A nanobody against AdhR, substitution by substitution

The surface that this nanobody covered was largely helical, with aromatic side chains set among polar and charged ones. It belonged to AdhR, a protein from Lactobacillaceae. The structures were all models, so every effect on binding is a prediction rather than a measurement.

The target sequence: MTIDGVAKKFNVTKDTLRYWERIGLLPPIQRNDSGYRDYTEHDMNWVFYIQALRNAGMSIEALIEFVTLYRQGNQTAAARKTLLVDQRQTLLDQ

The starting nanobody: QVQLQESGGGLVQAGGSLRLSCAASGYISDDYIMGWYRQAPGKEREFVAAIFSDGITDYADSVKGRFTISRDNAKNTVYLQMNSLKPEDTAVYYCAALGLSGSDKNYWGQGTQVTVSS

This is the structural model for those sequences.
Amino acid sequence: MTIDGVAKKFNVTKDTLRYWERIGLLPPIQRNDSGYRDYTEHDMNWVFYIQALRNAGMSIEALIEFVTLYRQGNQTAAARKTLLVDQRQTLLDQ
Amino acid sequence: QVQLQESGGGLVQAGGSLRLSCAASGYISDDYIMGWYRQAPGKEREFVAAIFSDGITDYADSVKGRFTISRDNAKNTVYLQMNSLKPEDTAVYYCAALGLSGSDKNYWGQGTQVTVSS
């Protein structure tokens, strides 16, 4: 799917999608034969999840840490869960 | 392989309620977003509701306050409670499992018809 298609589907700006890729929230998005970004279904599922976590109030710093841990594999599952719990508690405490 | 089986669809009067169920056969890891989508005749499939492994939920604006997604991990089942139904809610409702891991596929149920009469 094109960046325009993804931006419309998830109601986010193209600049936001490029920013998330630049800071590592999204992996480098593959390019099609014409050189345009071609979002896979997994890429779009991550756009969906990142947007949901941001809308719930998760900080960008915490999101970067969570995604970095996720990409390291199942050995980080406990650390990822602790991060989500701590982030939710911080939001409740304001 | 994961198979999704929807149930609970049917004909209901406007203002009524229905509860959809989506039973998953096979393993659904924490690497899946579970959700409901719908497609009315002549329209594109649209997002309705999602529940994430961390318990966060999300809803389309058109159903907020009327629909509730929930999950029973022990039964490997996701529910959509639909209250205050309107004729514009008439559609085929699909359960979906959206993969977050690079090797995971997206899985879709066969769909269940919901018809809301005026």

Residues are numbered sequentially along each chain, with no antibody numbering scheme. At the start, the binder's CDR2 lay against the target's F48, Y49 and A52, CDR3 ran along E41, N45 and W46, and CDR1 reached Y70. Each round was compared with the parent, the best design up to that point.

In the first round, L98Y in CDR3 was predicted to be a large setback for binding. The leucine had rested against the target's F48, and with tyrosine the binder had no reliable pose. The larger, more polar ring may not have fitted there, so the leucine stayed.

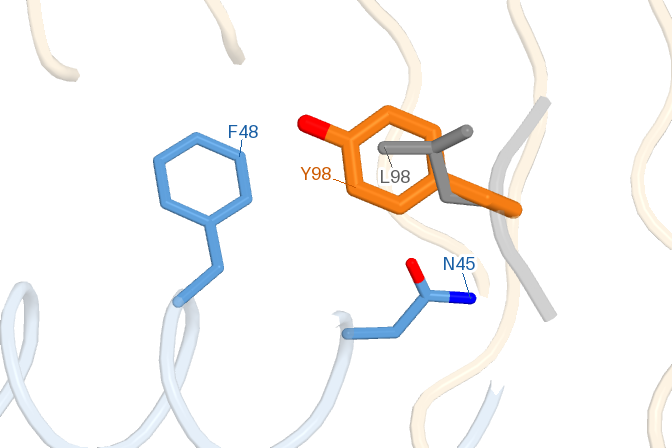
L98Y near the target's N45 and F48, with the variant laid onto the earlier pose, the old side chain gray, the new one orange and target residues blue. The close-ups each come from a single predicted structure, whose polar contacts are dashed; the text follows the consensus of the predictions, so the two can differ.

The binder bearing L100I, also in CDR3, fell far short of the parent in predicted binding. The leucine had packed against the target's N45, W46 and Y49, with a backbone hydrogen bond to W46. With isoleucine, the complex could not be modelled convincingly. The two are isomers, but isoleucine branches right beside the backbone, a shape this site may not accommodate.

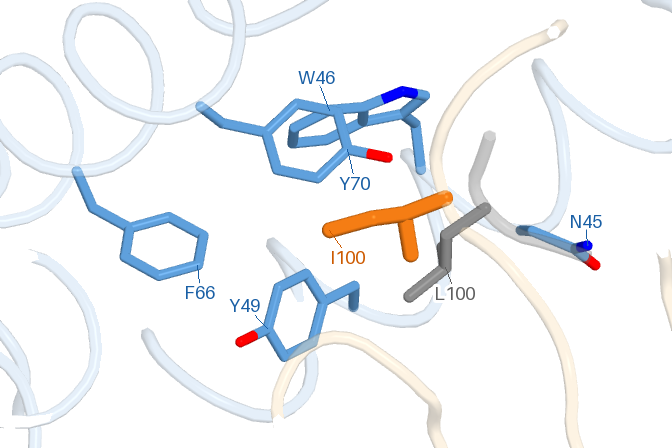
L100I with the target's N45, W46, Y49, F66 and Y70.

With F52S in CDR2, the modelled complex weakened greatly. The phenylalanine had covered the target's F48, Y49 and A52, whereas serine only grazed Y49. The binder's I33 shifted from N45 to Y49, its L98 left F48, and its D54 lost a hydrogen bond to Y49. A small polar group apparently could not replace a ring on this hydrophobic patch.

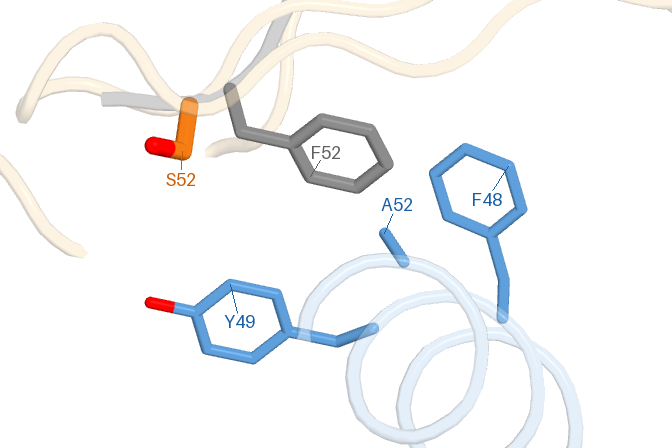
F52S with the target's F48, Y49 and A52.

Next came N106D in CDR3, and the computed outcome was strongly negative for binding. The asparagine had hydrogen-bonded to the target's E41 and N45, and the variant found no dependable pose. Aspartate keeps the shape but cannot donate hydrogen bonds, and its negative charge would plausibly repel E41.

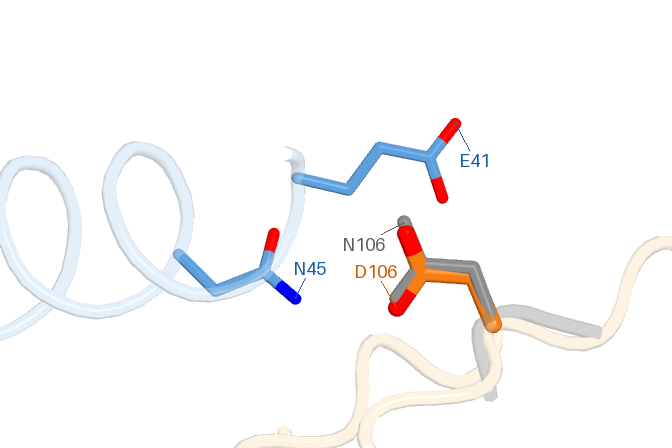
N106D near the target's E41 and N45, with the variant laid onto the earlier pose.

For D31W in CDR1, predicted affinity dropped far below the parent's. The aspartate's hydrogen bond to the target's Y70 disappeared, and tryptophan merely brushed Y49 and R80. The binder's I33 also left N45, and its D54 lost the bond to Y49. The bulky ring seemed to disturb its neighbors while finding little to pack against.

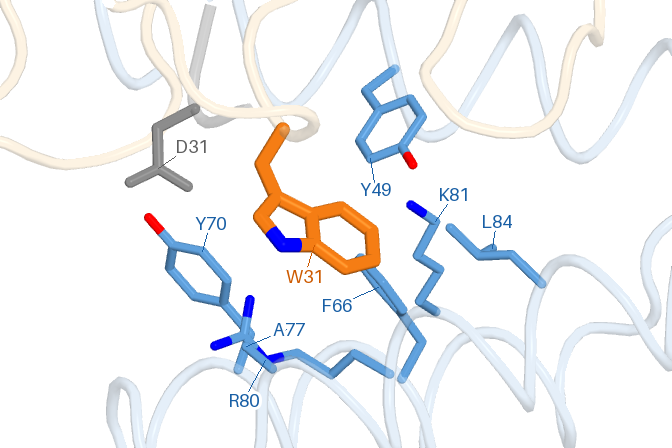
D31W with target residues including Y49, Y70 and R80.

The D54G variant, in CDR2, was predicted to bind much more strongly. The aspartate had hydrogen-bonded to the target's Y49, packed against L84 and made a backbone bond to R88, while glycine hardly touched L84, V85 and R88. The gains lay elsewhere. The binder's D30 formed a salt bridge with K81, its D31 traded the Y70 hydrogen bond for a salt bridge with R80, and its I33 moved from N45 to Y49. Removing a charged side chain beside a leucine, or freeing the loop's backbone, may have let the binder settle differently. This variant became the parent.

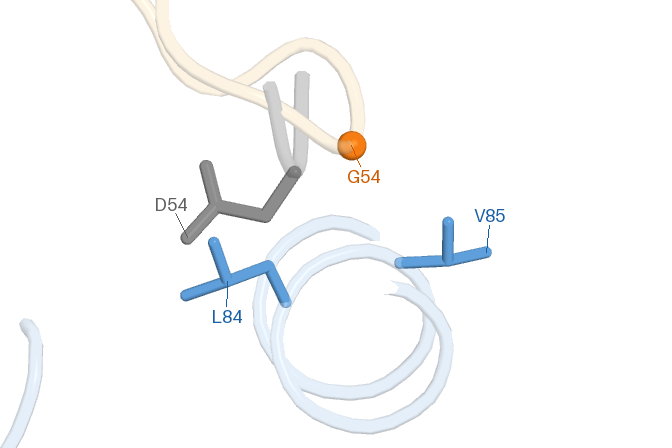
D54G near the target's L84 and V85, with the old binder laid onto the new pose.

Introduced together into CDR3, L100V and S101L dealt predicted binding a heavy blow. Valine kept the leucine's target partners. The new L101 kept the serine's backbone bond to the target's Y70, packed on that ring and added a backbone bond to H42, although the binder's F52 lost touch with the target's L53. These contacts did not explain so large a drop. Valine branches early, like isoleucine, but neither substitution could be blamed alone.

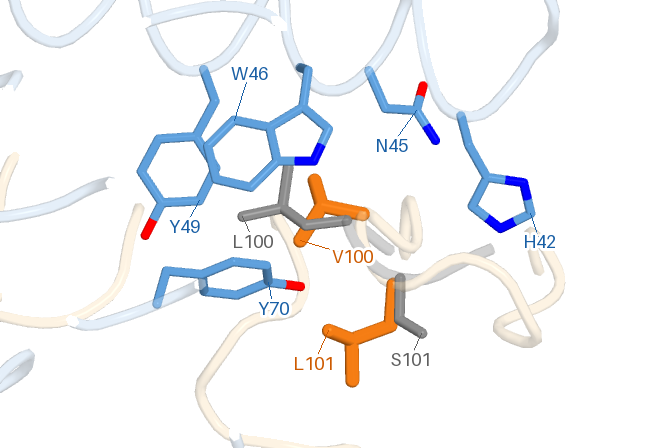
L100V and S101L with the target's H42, N45, W46, Y49 and Y70.

The binder carrying I56P in CDR2 badly underperformed the parent in the prediction. Isoleucine had packed against the target's L53 and R88, and proline kept both and added L84. The contacts again offered no explanation, though proline's rigid backbone may have strained the loop.

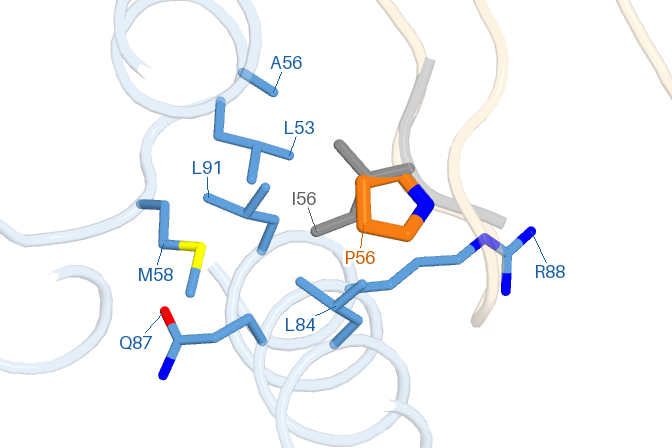
I56P with target residues including L53, L84 and R88.

Owing to N106V, the computed complex became much weaker. The hydrogen bonds to the target's E41 and N45 vanished, and valine scarcely reached N45. Among other shifts, the binder's A50 left F48 and its L100 left N45. Like aspartate, valine has no side-chain donor, which suggested that the asparagine's amide mattered.

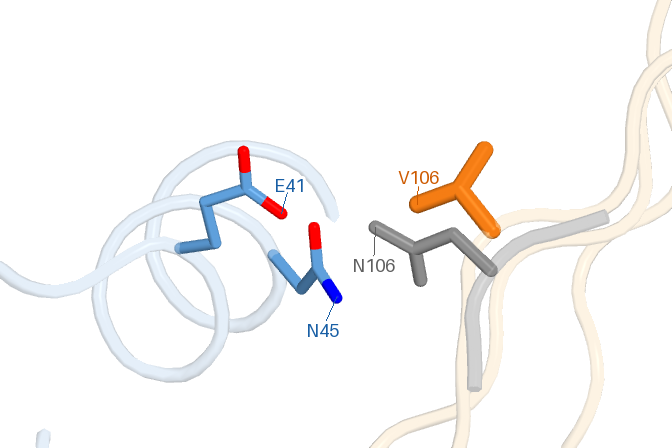
N106V with the target's E41 and N45.

For S101P, the computed result was sharply unfavorable to binding. Proline preserved the backbone bond to the target's Y70 and added packing against H42, N45 and W46. However, the binder's G99 lost its backbone bond to N45, its D31 came off Y70, and its A50 came off F48. As with leucine here, extra contact came with no predicted benefit, perhaps because the loop needed a small, adaptable residue.

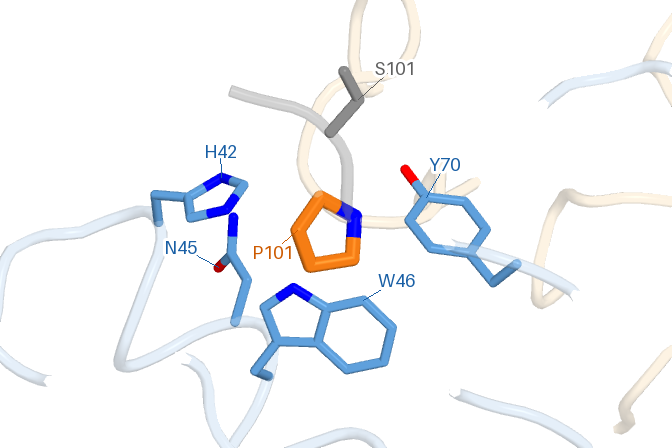
S101P with the target's H42, N45, W46 and Y70.

With S53L in CDR2, predicted affinity rose above the parent's. Serine had only skimmed the target's K81 and L84, whereas leucine packed against both, along with F66 and R80. The binder's I33 regained N45, and its I56 reached L84. Lysine and arginine have long hydrocarbon stems, so leucine probably filled a recess greasier than its charges implied. The substitution was carried forward.

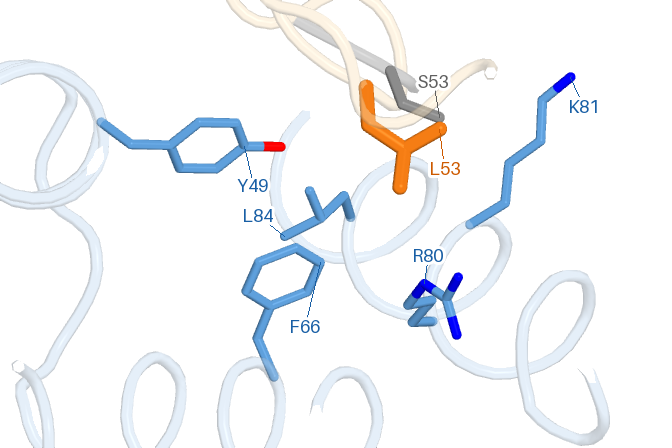
S53L with the target's Y49, F66, R80, K81 and L84.

The variant combining L53S with D104L in CDR3 was expected to bind far less strongly. Restoring serine undid the packing just gained. The binder's D104 had made a backbone bond to the target's H42, but leucine made no lasting contact, and the binder's L100 slipped off Y70. The reversal probably explained part of the loss, while D104L was never tested alone.

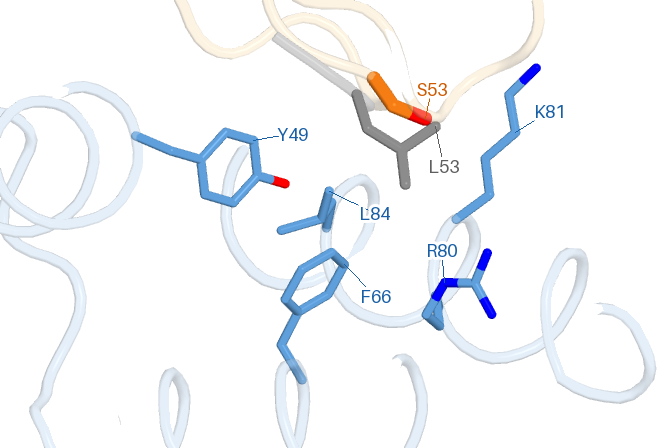
L53S with the target's Y49, F66, R80, K81 and L84.

Together, D30E in CDR1 and L53Y were a major setback for predicted binding. Glutamate kept the salt bridge to the target's K81. Tyrosine still packed against F66, K81 and L84, and gained hydrogen bonds to Y49 and the backbone of A77, but no longer packed on R80. The binder's D31 exchanged its R80 salt bridge for a hydrogen bond to Y70, its I33 left Y49, and its I56 left L84. The ring may have been too large for the recess, though the pairing left that uncertain.

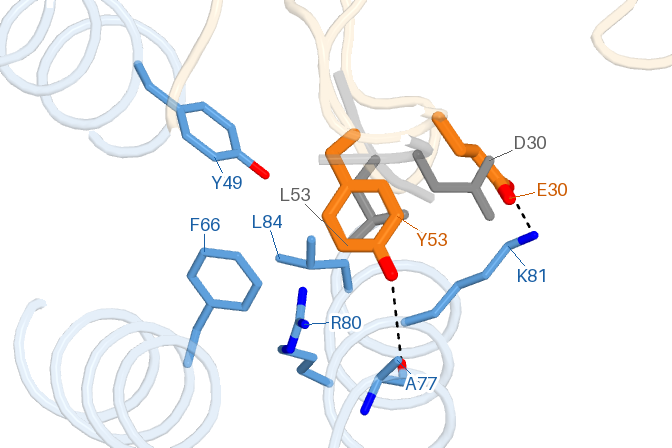
L53Y and D30E with target residues including F66, A77, R80, K81 and L84.

The binder bearing D104S and N106H trailed the parent in predicted binding. Serine retained the backbone bond to the target's H42. Histidine bonded to and packed against H42 as well, abandoning the asparagine's partners, E41 and N45. The binder's L53, I56 and L100 lost contact with F66, L84 and Y70, respectively. The result fitted a preference for asparagine at 106 without isolating it.

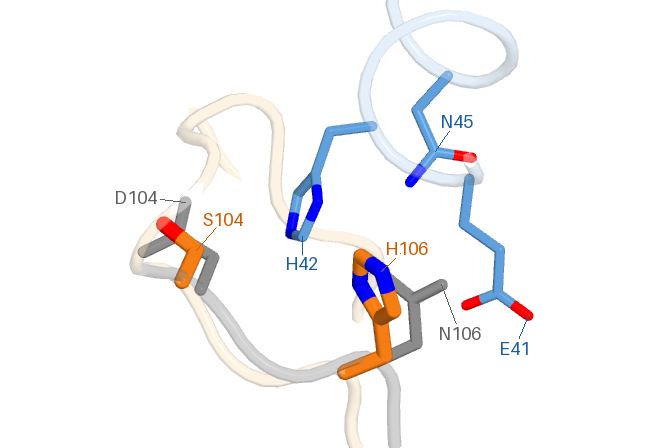
N106H and D104S with the target's E41, H42 and N45.

With D30E and I56F, the modelled complex strengthened. Glutamate kept the salt bridge to the target's K81 and also packed against it. Isoleucine had touched the target's L53, L84 and R88, and phenylalanine extended that reach to A56, M58, Q87 and L91. A broad ring suited this mostly hydrophobic patch and was a plausible source of the gain, but the credit could not be divided. Both substitutions entered the parent.

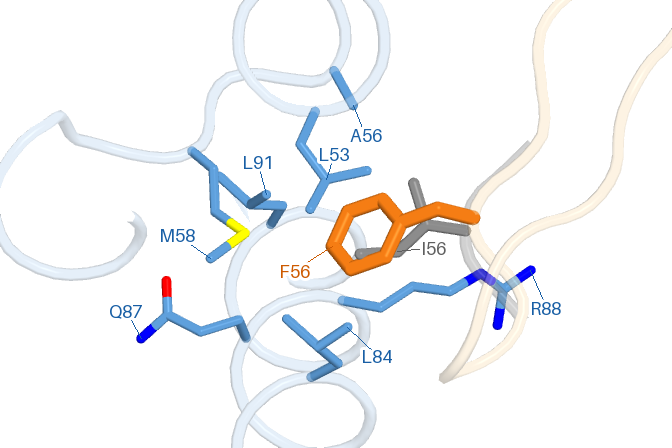
I56F with the target's L53, A56, M58, L84, Q87, R88 and L91.

Computed against that parent, F52G came out far worse for binding. The ring had spanned the target's F48, Y49, A52 and L53, while glycine made only glancing contact with Y49. The binder's I33 lost N45, and its F56 lost M58. As with serine, removing the ring presumably left the hydrophobic patch poorly covered, so the parent stood.

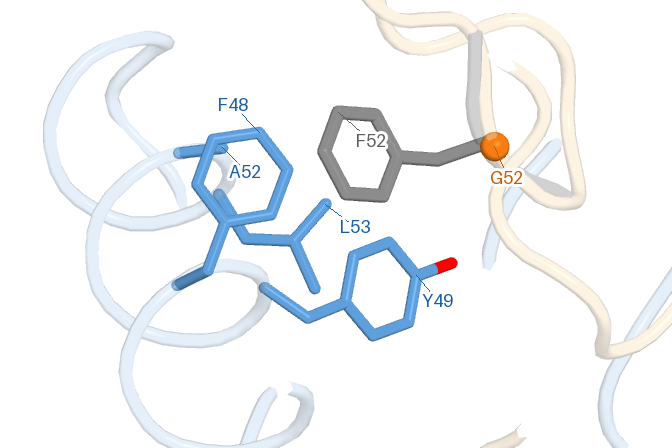
F52G with the target's F48, Y49, A52 and L53.

The best design overall therefore carried D30E, S53L, D54G and I56F. It had a confidently modelled interface and was predicted to bind far better than the start.

Its sequence: QVQLQESGGGLVQAGGSLRLSCAASGYISEDYIMGWYRQAPGKEREFVAAIFLGGFTDYADSVKGRFTISRDNAKNTVYLQMNSLKPEDTAVYYCAALGLSGSDKNYWGQGTQVTVSS

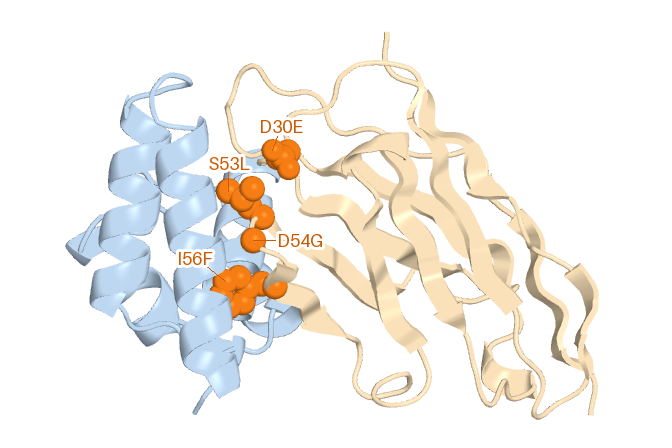
The whole final complex, with the target pale blue, the binder pale orange and the side chains that differ from the start as orange spheres.

So what did this target want from a binder? The predictions favored hydrophobic side chains of the right shape: F52 over the target's F48 and Y49, L98 beside F48, L100 against W46 and Y49, and L53 between F66 and L84. They favored glycine at binder position 54 and, with less certainty, phenylalanine at 56, reaching toward the target's M58 and L91. Around that core, the preferred design placed acidic residues at 30 and 31 opposite the target's K81 and R80, kept serine at 101, and offered N106 as a hydrogen-bonding partner for the target's N45.

The predictions argued against small residues at binder position 52, early branching at 100, proline at 56 or 101, bulky rings at 31, 98 and possibly 53, and acidic or greasy replacements at 106. Added contacts alone were a poor guide, and it mattered just as much to ask what a substitution did to the rest of the interface.